The target is a DUF4203 domain-containing protein from the fungal family Herpotrichiellaceae, and the sequence here may be just one domain of it. Its site is a largely helical surface, with hydrophobic side chains in the middle and polar ones toward either end.

Target sequence: MTTTTTTPSHQLARLIGPALLTISMAESVNAHIWASSSPPTIFLNGSIIFVSGLAIVRHHNLWTTSWPVLVTLSGWSGLALGLTRMLIPEKVLESVKKAQPRDVRAGALVVAGFGGAVTLCGYFAA

The starting design is a 63-residue minibinder that lays its first helix along this surface.

Starting sequence: NEEEEEENERIREFLLEIVKPVLPVAKFVLKVQKKNGDDPATQITEQQIAILEAVLKILESEQ

Backbone model:
């Protein structure tokens, strides 16, 4: 018997969590890249985030009081953030160029913390 | 073994749902970048398209 207790929530969390950690760490190390970006590049970034969020919600839209809600929240957050970058990329770029390094690092830490929590739940939660 | 195949297929479908719609958007962005003529990200976008096409080929070949 090879039956496991791994659920679809665990499977998605084990993908989404490490992805958020990796992306946020890469962004914090390379934050300067955003300042030299352009509106088409920000639009592409937004479309990737939006499509990813939509895929998450299509596969996992559970609103519970336990940890699987984190997967659902990542999906809906991706929809909102992705849509913003797709609709107002020039304003997003302006904000990035004005951002101080402290603010960029703080944002990356928030995303890394969320990604870490999702990762831990995907591998270690019941 | 059957559960492993179901898990792999679920993840494959999830990834295809992302890659398939993103690829045409990346090609559209590349077209806009080339029309503008001086976007420094054009070469990066071309590399991203090549990677997305390779990933799509791998995902589709696993059937």
């Amino acid at each position: 018997m090879t039956t496991t207790t791994t659920t679809p929530s665990h499977q998605l969390a084990r993908l989404i969590g490490p992805a958020l950690l990796t992306i946020s760490m890469a962004e914090s190390v390379n934050a300067h890249i955003w300042a030299s970006s352009s509106p088409p590049t920000i639009f592409l970034n937004g479309s990737i985030i939006f499509v990813s969020g939509l895929a998450i919600v299509r596969h996992h839209n559970l609103w519970t009081t336990s940890w699987p809600v984190l997967v659902t929240l990542s999906g809906w957050s991706g929809l909102a953030l992705g849509l913003t970058r797709m609709l107002i990329p020039e304003k997003v770029l302006e904000s990035v160029k004005k951002a101080q390094p402290r603010d960029v690092r703080a944002g990356a830490l928030v995303v890394a913390g969320f990604g870490g929590a999702v990762t831990l739940c995907g591998y270690f939660a019941a | 073994n059957e559960e492993e195949e179901e898990e792999n297929e679920r993840i494959r479908e999830f990834l295809l749902e992302i890659v398939k719609p993103v690829l045409p958007v990346a090609k559209f962005v590349l077209k806009v970048q080339k029309k503008n003529g001086d976007d420094p990200a054009t070469q990066i976008t071309e590399q991203q398209i090549a990677i997305l096409e390779a990933v799509l080929k791998i995902l589709e070949s696993e059937q």

All structures and binding outcomes here are computer predictions, with nothing measured. Each candidate is made from the running best and compared with it.

The first candidate is I18F, and the prediction is, in short, far worse. The binder's Ile18 nestles against the target's Val51, Ser52 and Ala55, but with Phe there the model cannot place the binder reliably. The ring is probably too bulky for this spot.

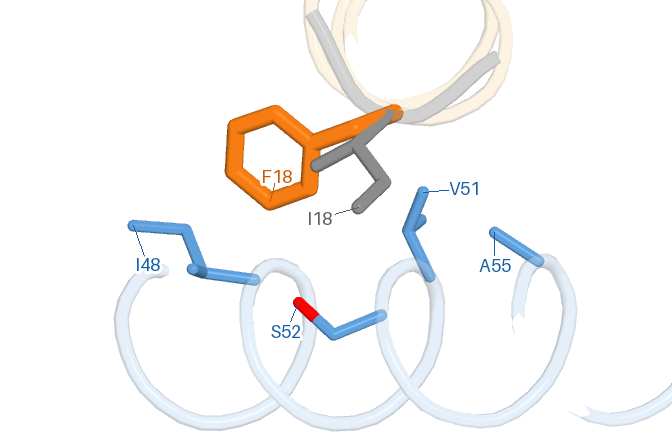
I18F near the target's Ile48, Val51, Ser52 and Ala55, with the old side chain gray, the new one orange and target residues blue. Each close-up shows one of several predicted models, with close polar atoms joined by dashes; the description keeps to bonds found in a majority of the models.

For E17I with D39Y, predicted binding heads sharply downward. The binder's Glu17 forms a salt bridge with the target's Arg58 and a hydrogen bond to His59, while its Asp39 hydrogen-bonds to the target's Ser38. Both carboxylates go and no dependable complex emerges, but neither swap can be blamed alone.

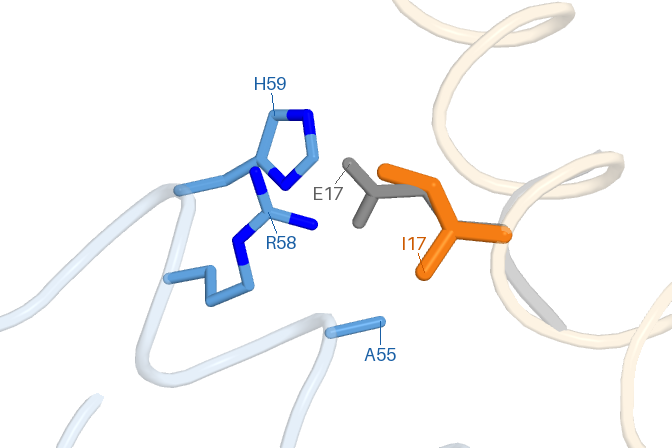
E17I beside the target's Ala55, Arg58 and His59.

When E17D is introduced, the modelled complex is tighter, and this becomes the running best. Asp keeps the bonds to the target's Arg58 and His59, though it no longer rests against the histidine. Farther away, the binder's Gln33 gains a hydrogen bond to the target's Thr41, and its Ala41 touches that same threonine. The shorter acid may let the whole binder sit a little differently.

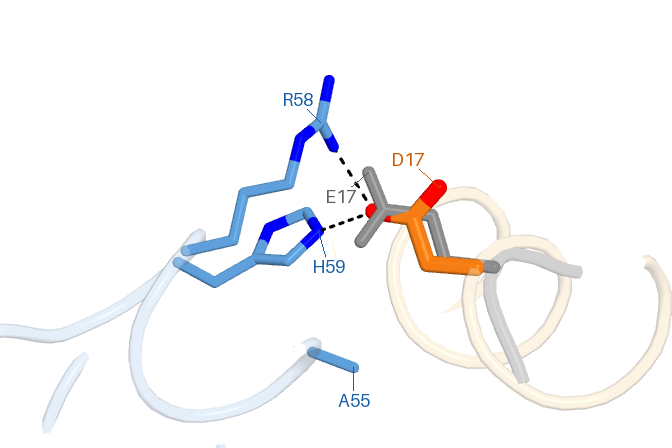
E17D beside the target's Ala55, Arg58 and His59.

With I11Q and F14N, the binding outlook is likely very negative. The binder's Ile11 leans on the target's Gln11, and its Phe14 fills a patch formed by the target's Leu12, Leu15, Ala55, Ile56 and His59. The binding mode becomes uncertain. Polar amides plausibly cover this greasy surface poorly, although the two effects cannot be separated.

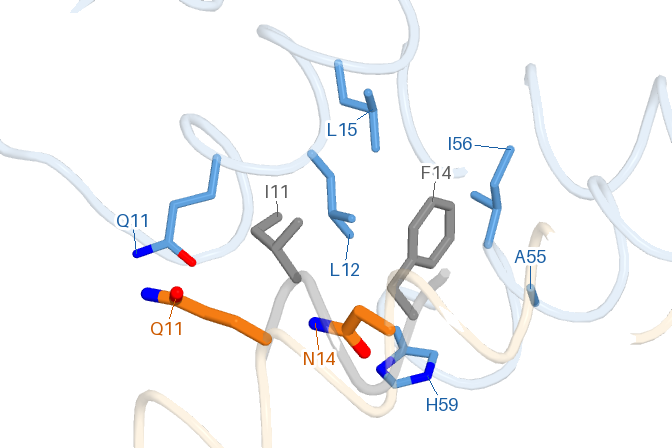
I11Q and F14N laid onto the earlier design's pose, near the target's Gln11, Leu12, Leu15, Ala55, Ile56 and His59.

V29K can be summed up as much worse for predicted binding. The binder's Val29 sits among the target's Pro40, Phe43 and Leu44, and the Lys version finds no convincing pose. Burying a long, charged side chain in that nonpolar cluster is probably costly.

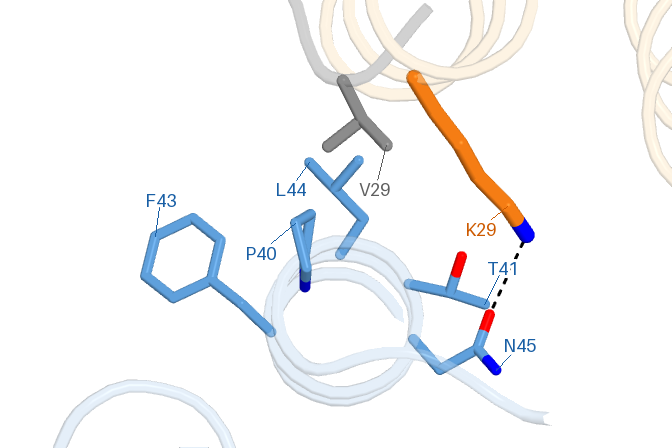
V29K near the target's Pro40, Phe43 and Leu44.

For E13A, predicted binding moves in neither direction, so the swap is left behind. Glu and Ala both only graze the target's His59, and a new contact between the binder's Val25 and the target's Ser47 brings no evident benefit.

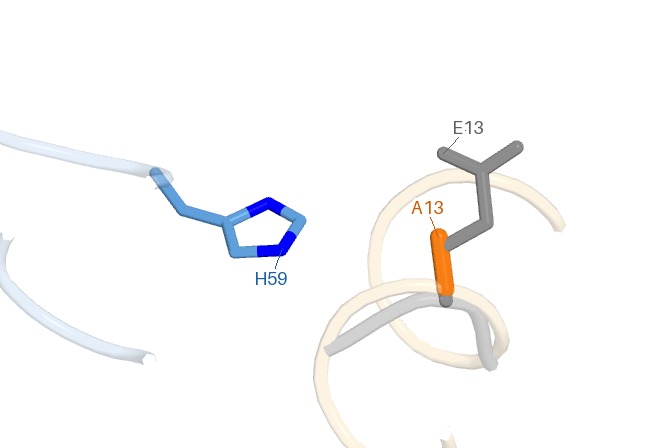
E13A beside the target's His59.

When Q33M and N36D are introduced, the modelled complex is weaker. Met33 trades the hydrogen bond to the target's Thr41 for contact with Pro40, and Asp36 loses the faint touch Asn had on that proline. The binder's Val32, Asp39 and Ala41 also let go of the target. This end of the interface seems to loosen, through either swap or both.

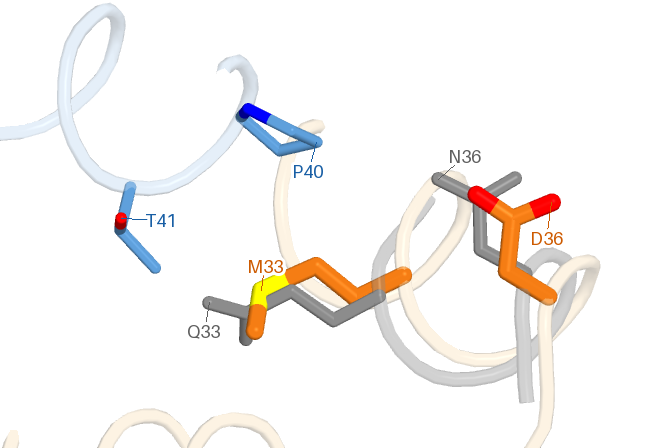
Q33M and N36D near the target's Pro40 and Thr41.

The outlook for E7N with F14W is likely a large loss of binding. The binder's Glu7 lies against the target's Gln11, and its Phe14 occupies the patch around the target's Leu12 and Ile56. No trustworthy arrangement is found for the pair of swaps. Trp may overfill the patch, but Asn7 could also contribute.

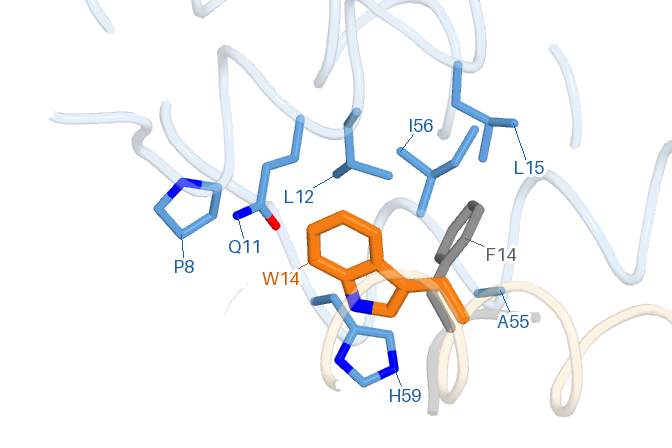
F14W among the target's Leu12, Leu15, Ala55, Ile56 and His59.

In a word, the prediction for R10Y with I11M is better, and both swaps join the running best. The binder's Arg10 touches the target's Pro8 and hydrogen-bonds to Gln11. Tyr gives up that bond, but spreads across Pro8, Leu12 and His59 and hydrogen-bonds to the His59 backbone. Met11 keeps Ile's contact with the target's Gln11 and also reaches Leu12. Broader nonpolar coverage may explain the gain, which belongs to the pair.

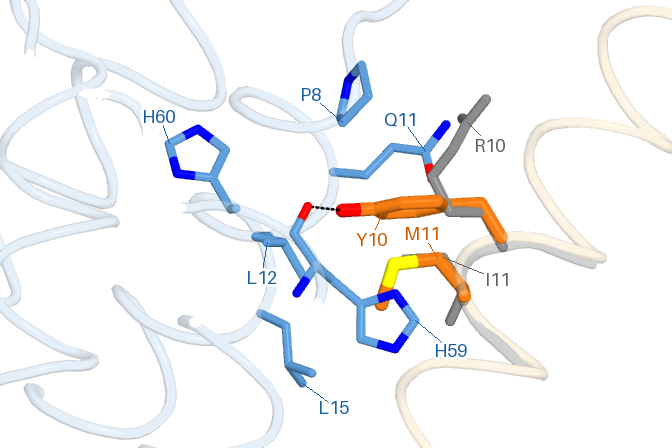
R10Y and I11M near the target's Pro8, Gln11, Leu12 and His59.

With A26L, predicted binding turns steeply downward. Both side chains touch the target's Leu44, but the binder's Val32, Gln33 and Asp39 lose their contacts with the target's Pro40, Thr41 and Ser38. A new hydrogen bond from the binder's Glu7 to the target's Thr6 does not compensate. Leu probably acts as a wedge, lifting one end of the helix.

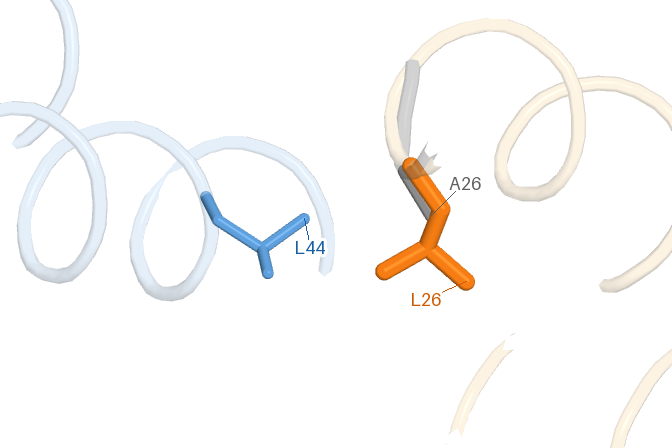
A26L against the target's Leu44.

When E7S is introduced, the modelled complex is about as tight as before, and Glu stays. Ser replaces simple contact with the target's Gln11 by hydrogen bonding, including through the backbone. Such bonds at an interface's edge may earn little because water competes for them.

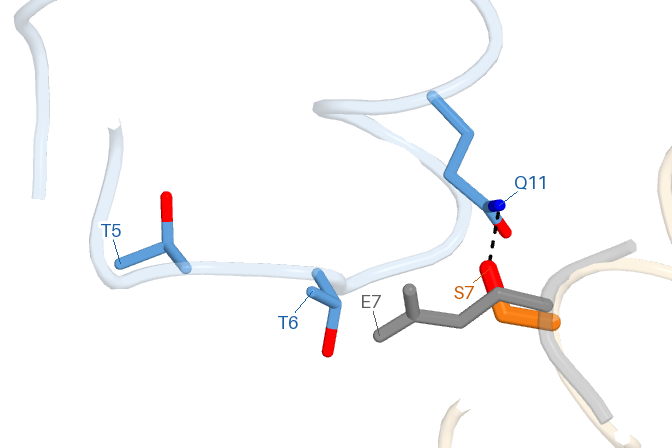
E7S near the target's Thr5, Thr6 and Gln11.

The binding outlook for D39Q is likely positive, making it the new running best. Gln39 has no lasting contact with the target, yet the hydrogen bond Asp39 made to the target's Ser38 passes to the binder's Asp38 in the adjoining loop. That aspartate may be the better-placed partner, or may benefit from losing a neighbouring negative charge.

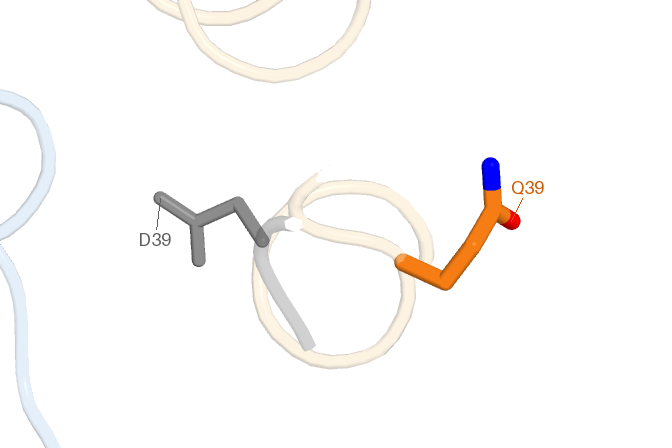
D39Q, with the old binder laid onto the new pose and no target residue close enough to be drawn.

One word covers the prediction for Q48V: neutral. The binder's Gln48, on its second helix, only brushes the target's Leu44, and Val makes no consistent contact. The binder's Ala26 also slips off Leu44 at no apparent cost. The swap is not kept.

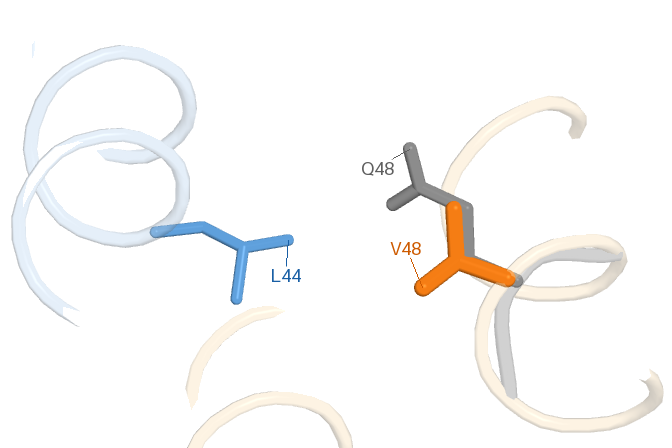
Q48V near the target's Leu44.

For Y10F, predicted binding stays level, and Tyr is retained. Phe cannot hydrogen-bond to the target's His59 backbone, but still covers Pro8, Leu12 and His59 and adds Gln11. This suggests that the ring matters more than the hydroxyl.

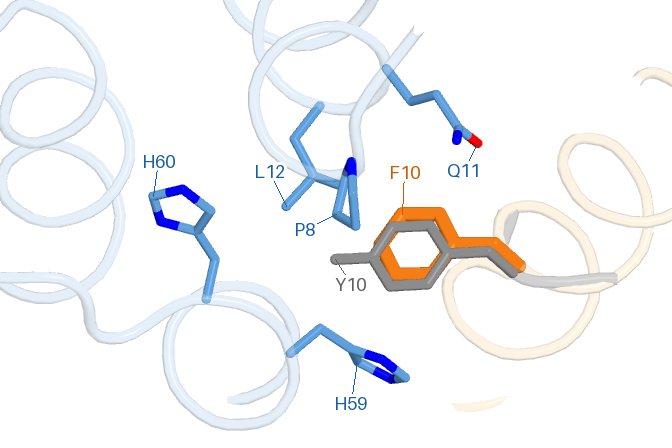
Y10F among the target's Pro8, Gln11, Leu12 and His59.

When V29S is introduced, the modelled complex is far weaker. Ser still touches the target's Leu44 but loses Pro40 and Phe43, and the binder's Val25 picking up Phe43 does not rescue it. Since long Lys and small Ser both fare badly, the likely requirement is nonpolar bulk like that of Val.

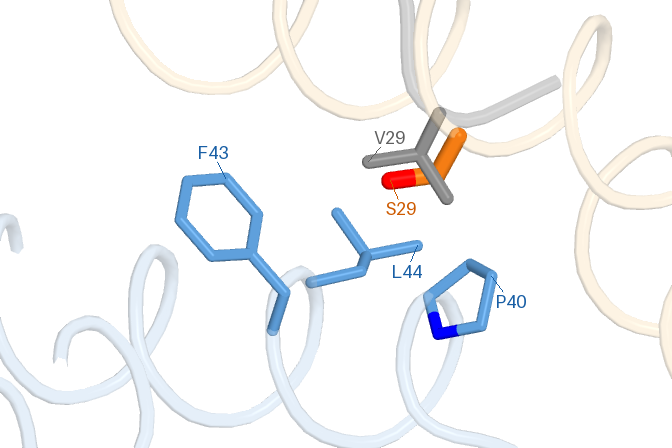
V29S near the target's Pro40, Phe43 and Leu44.

The binding outlook for L15M is likely neutral, so it is passed over. The binder's Leu15 only skims the target's own Leu15, and the more flexible Met does no more.

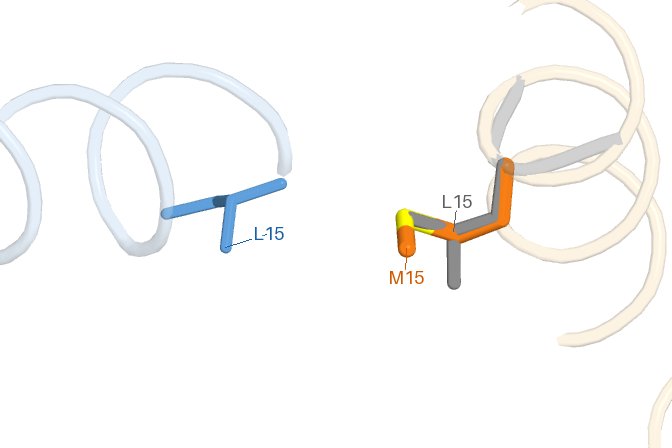
L15M near the target's Leu15.

L15I comes down to much the same predicted binding, and Leu remains. Ile loses even the glancing contact with the target's Leu15, suggesting that this binder position contributes little directly.

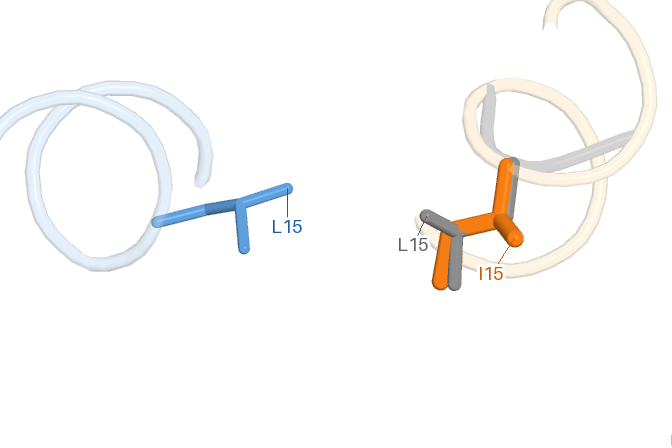
L15I near the target's Leu15.

For D38A, the predicted direction of binding is downward. Ala cannot make the hydrogen bond from the binder's Asp38 to the target's Ser38, and a new contact between the binder's Val25 and the target's Ser47 does not make up for it. The loop's polar link appears to be useful.

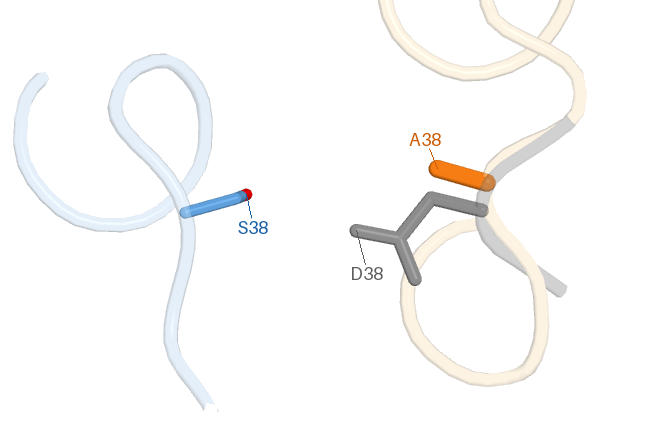
D38A beside the target's Ser38.

The overall best design carries R10Y, I11M, E17D and D39Q. It is predicted to bind far better than the start, with a confidently modelled interface.

Final sequence: NEEEEEENEYMREFLLDIVKPVLPVAKFVLKVQKKNGDQPATQITEQQIAILEAVLKILESEQ

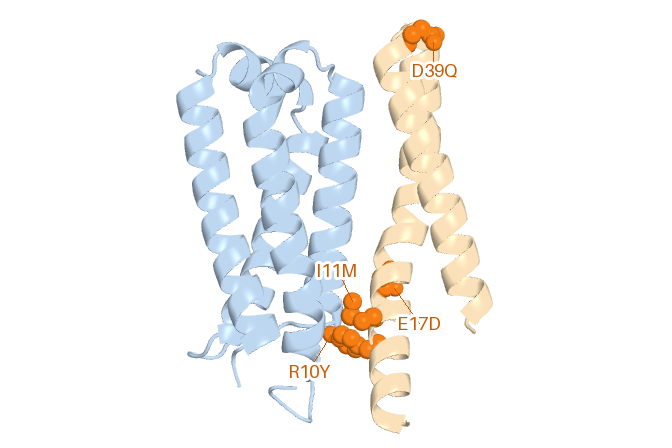
The whole final complex, with the target pale blue, the binder pale orange and the side chains that differ from the start as orange spheres.

For this target, the predictions favor a helix with a closely fitted nonpolar face. At one end, an aromatic ring at binder position 10, together with Met11 and Phe14, covers the target surface around Pro8, Leu12, Leu15 and His59. In the middle, the binder's Ile18, Pro21 and Val22 lie along the target's Ile48, Val51 and Ala55. Farther on, a small Ala26 and a nonpolar Val29 meet the target's Leu44, with Val29 also reaching Pro40 and Phe43.

The favored polar links are an acid at binder position 17, preferably Asp, for the target's Arg58 and His59, and Asp38, with Gln39 beside it, for the target's Ser38. The binder's Gln33 adds a bond to the target's Thr41, though its value is never isolated. Binder positions 7, 13, 15 and 48 tolerate the single swaps tried.

The predictions argue against extra bulk at binder positions 18 and 26, polar or charged side chains at 29, and removing the carboxylate at 38. Replacing the binder's Phe14 also looks risky, although that evidence comes only from paired swaps.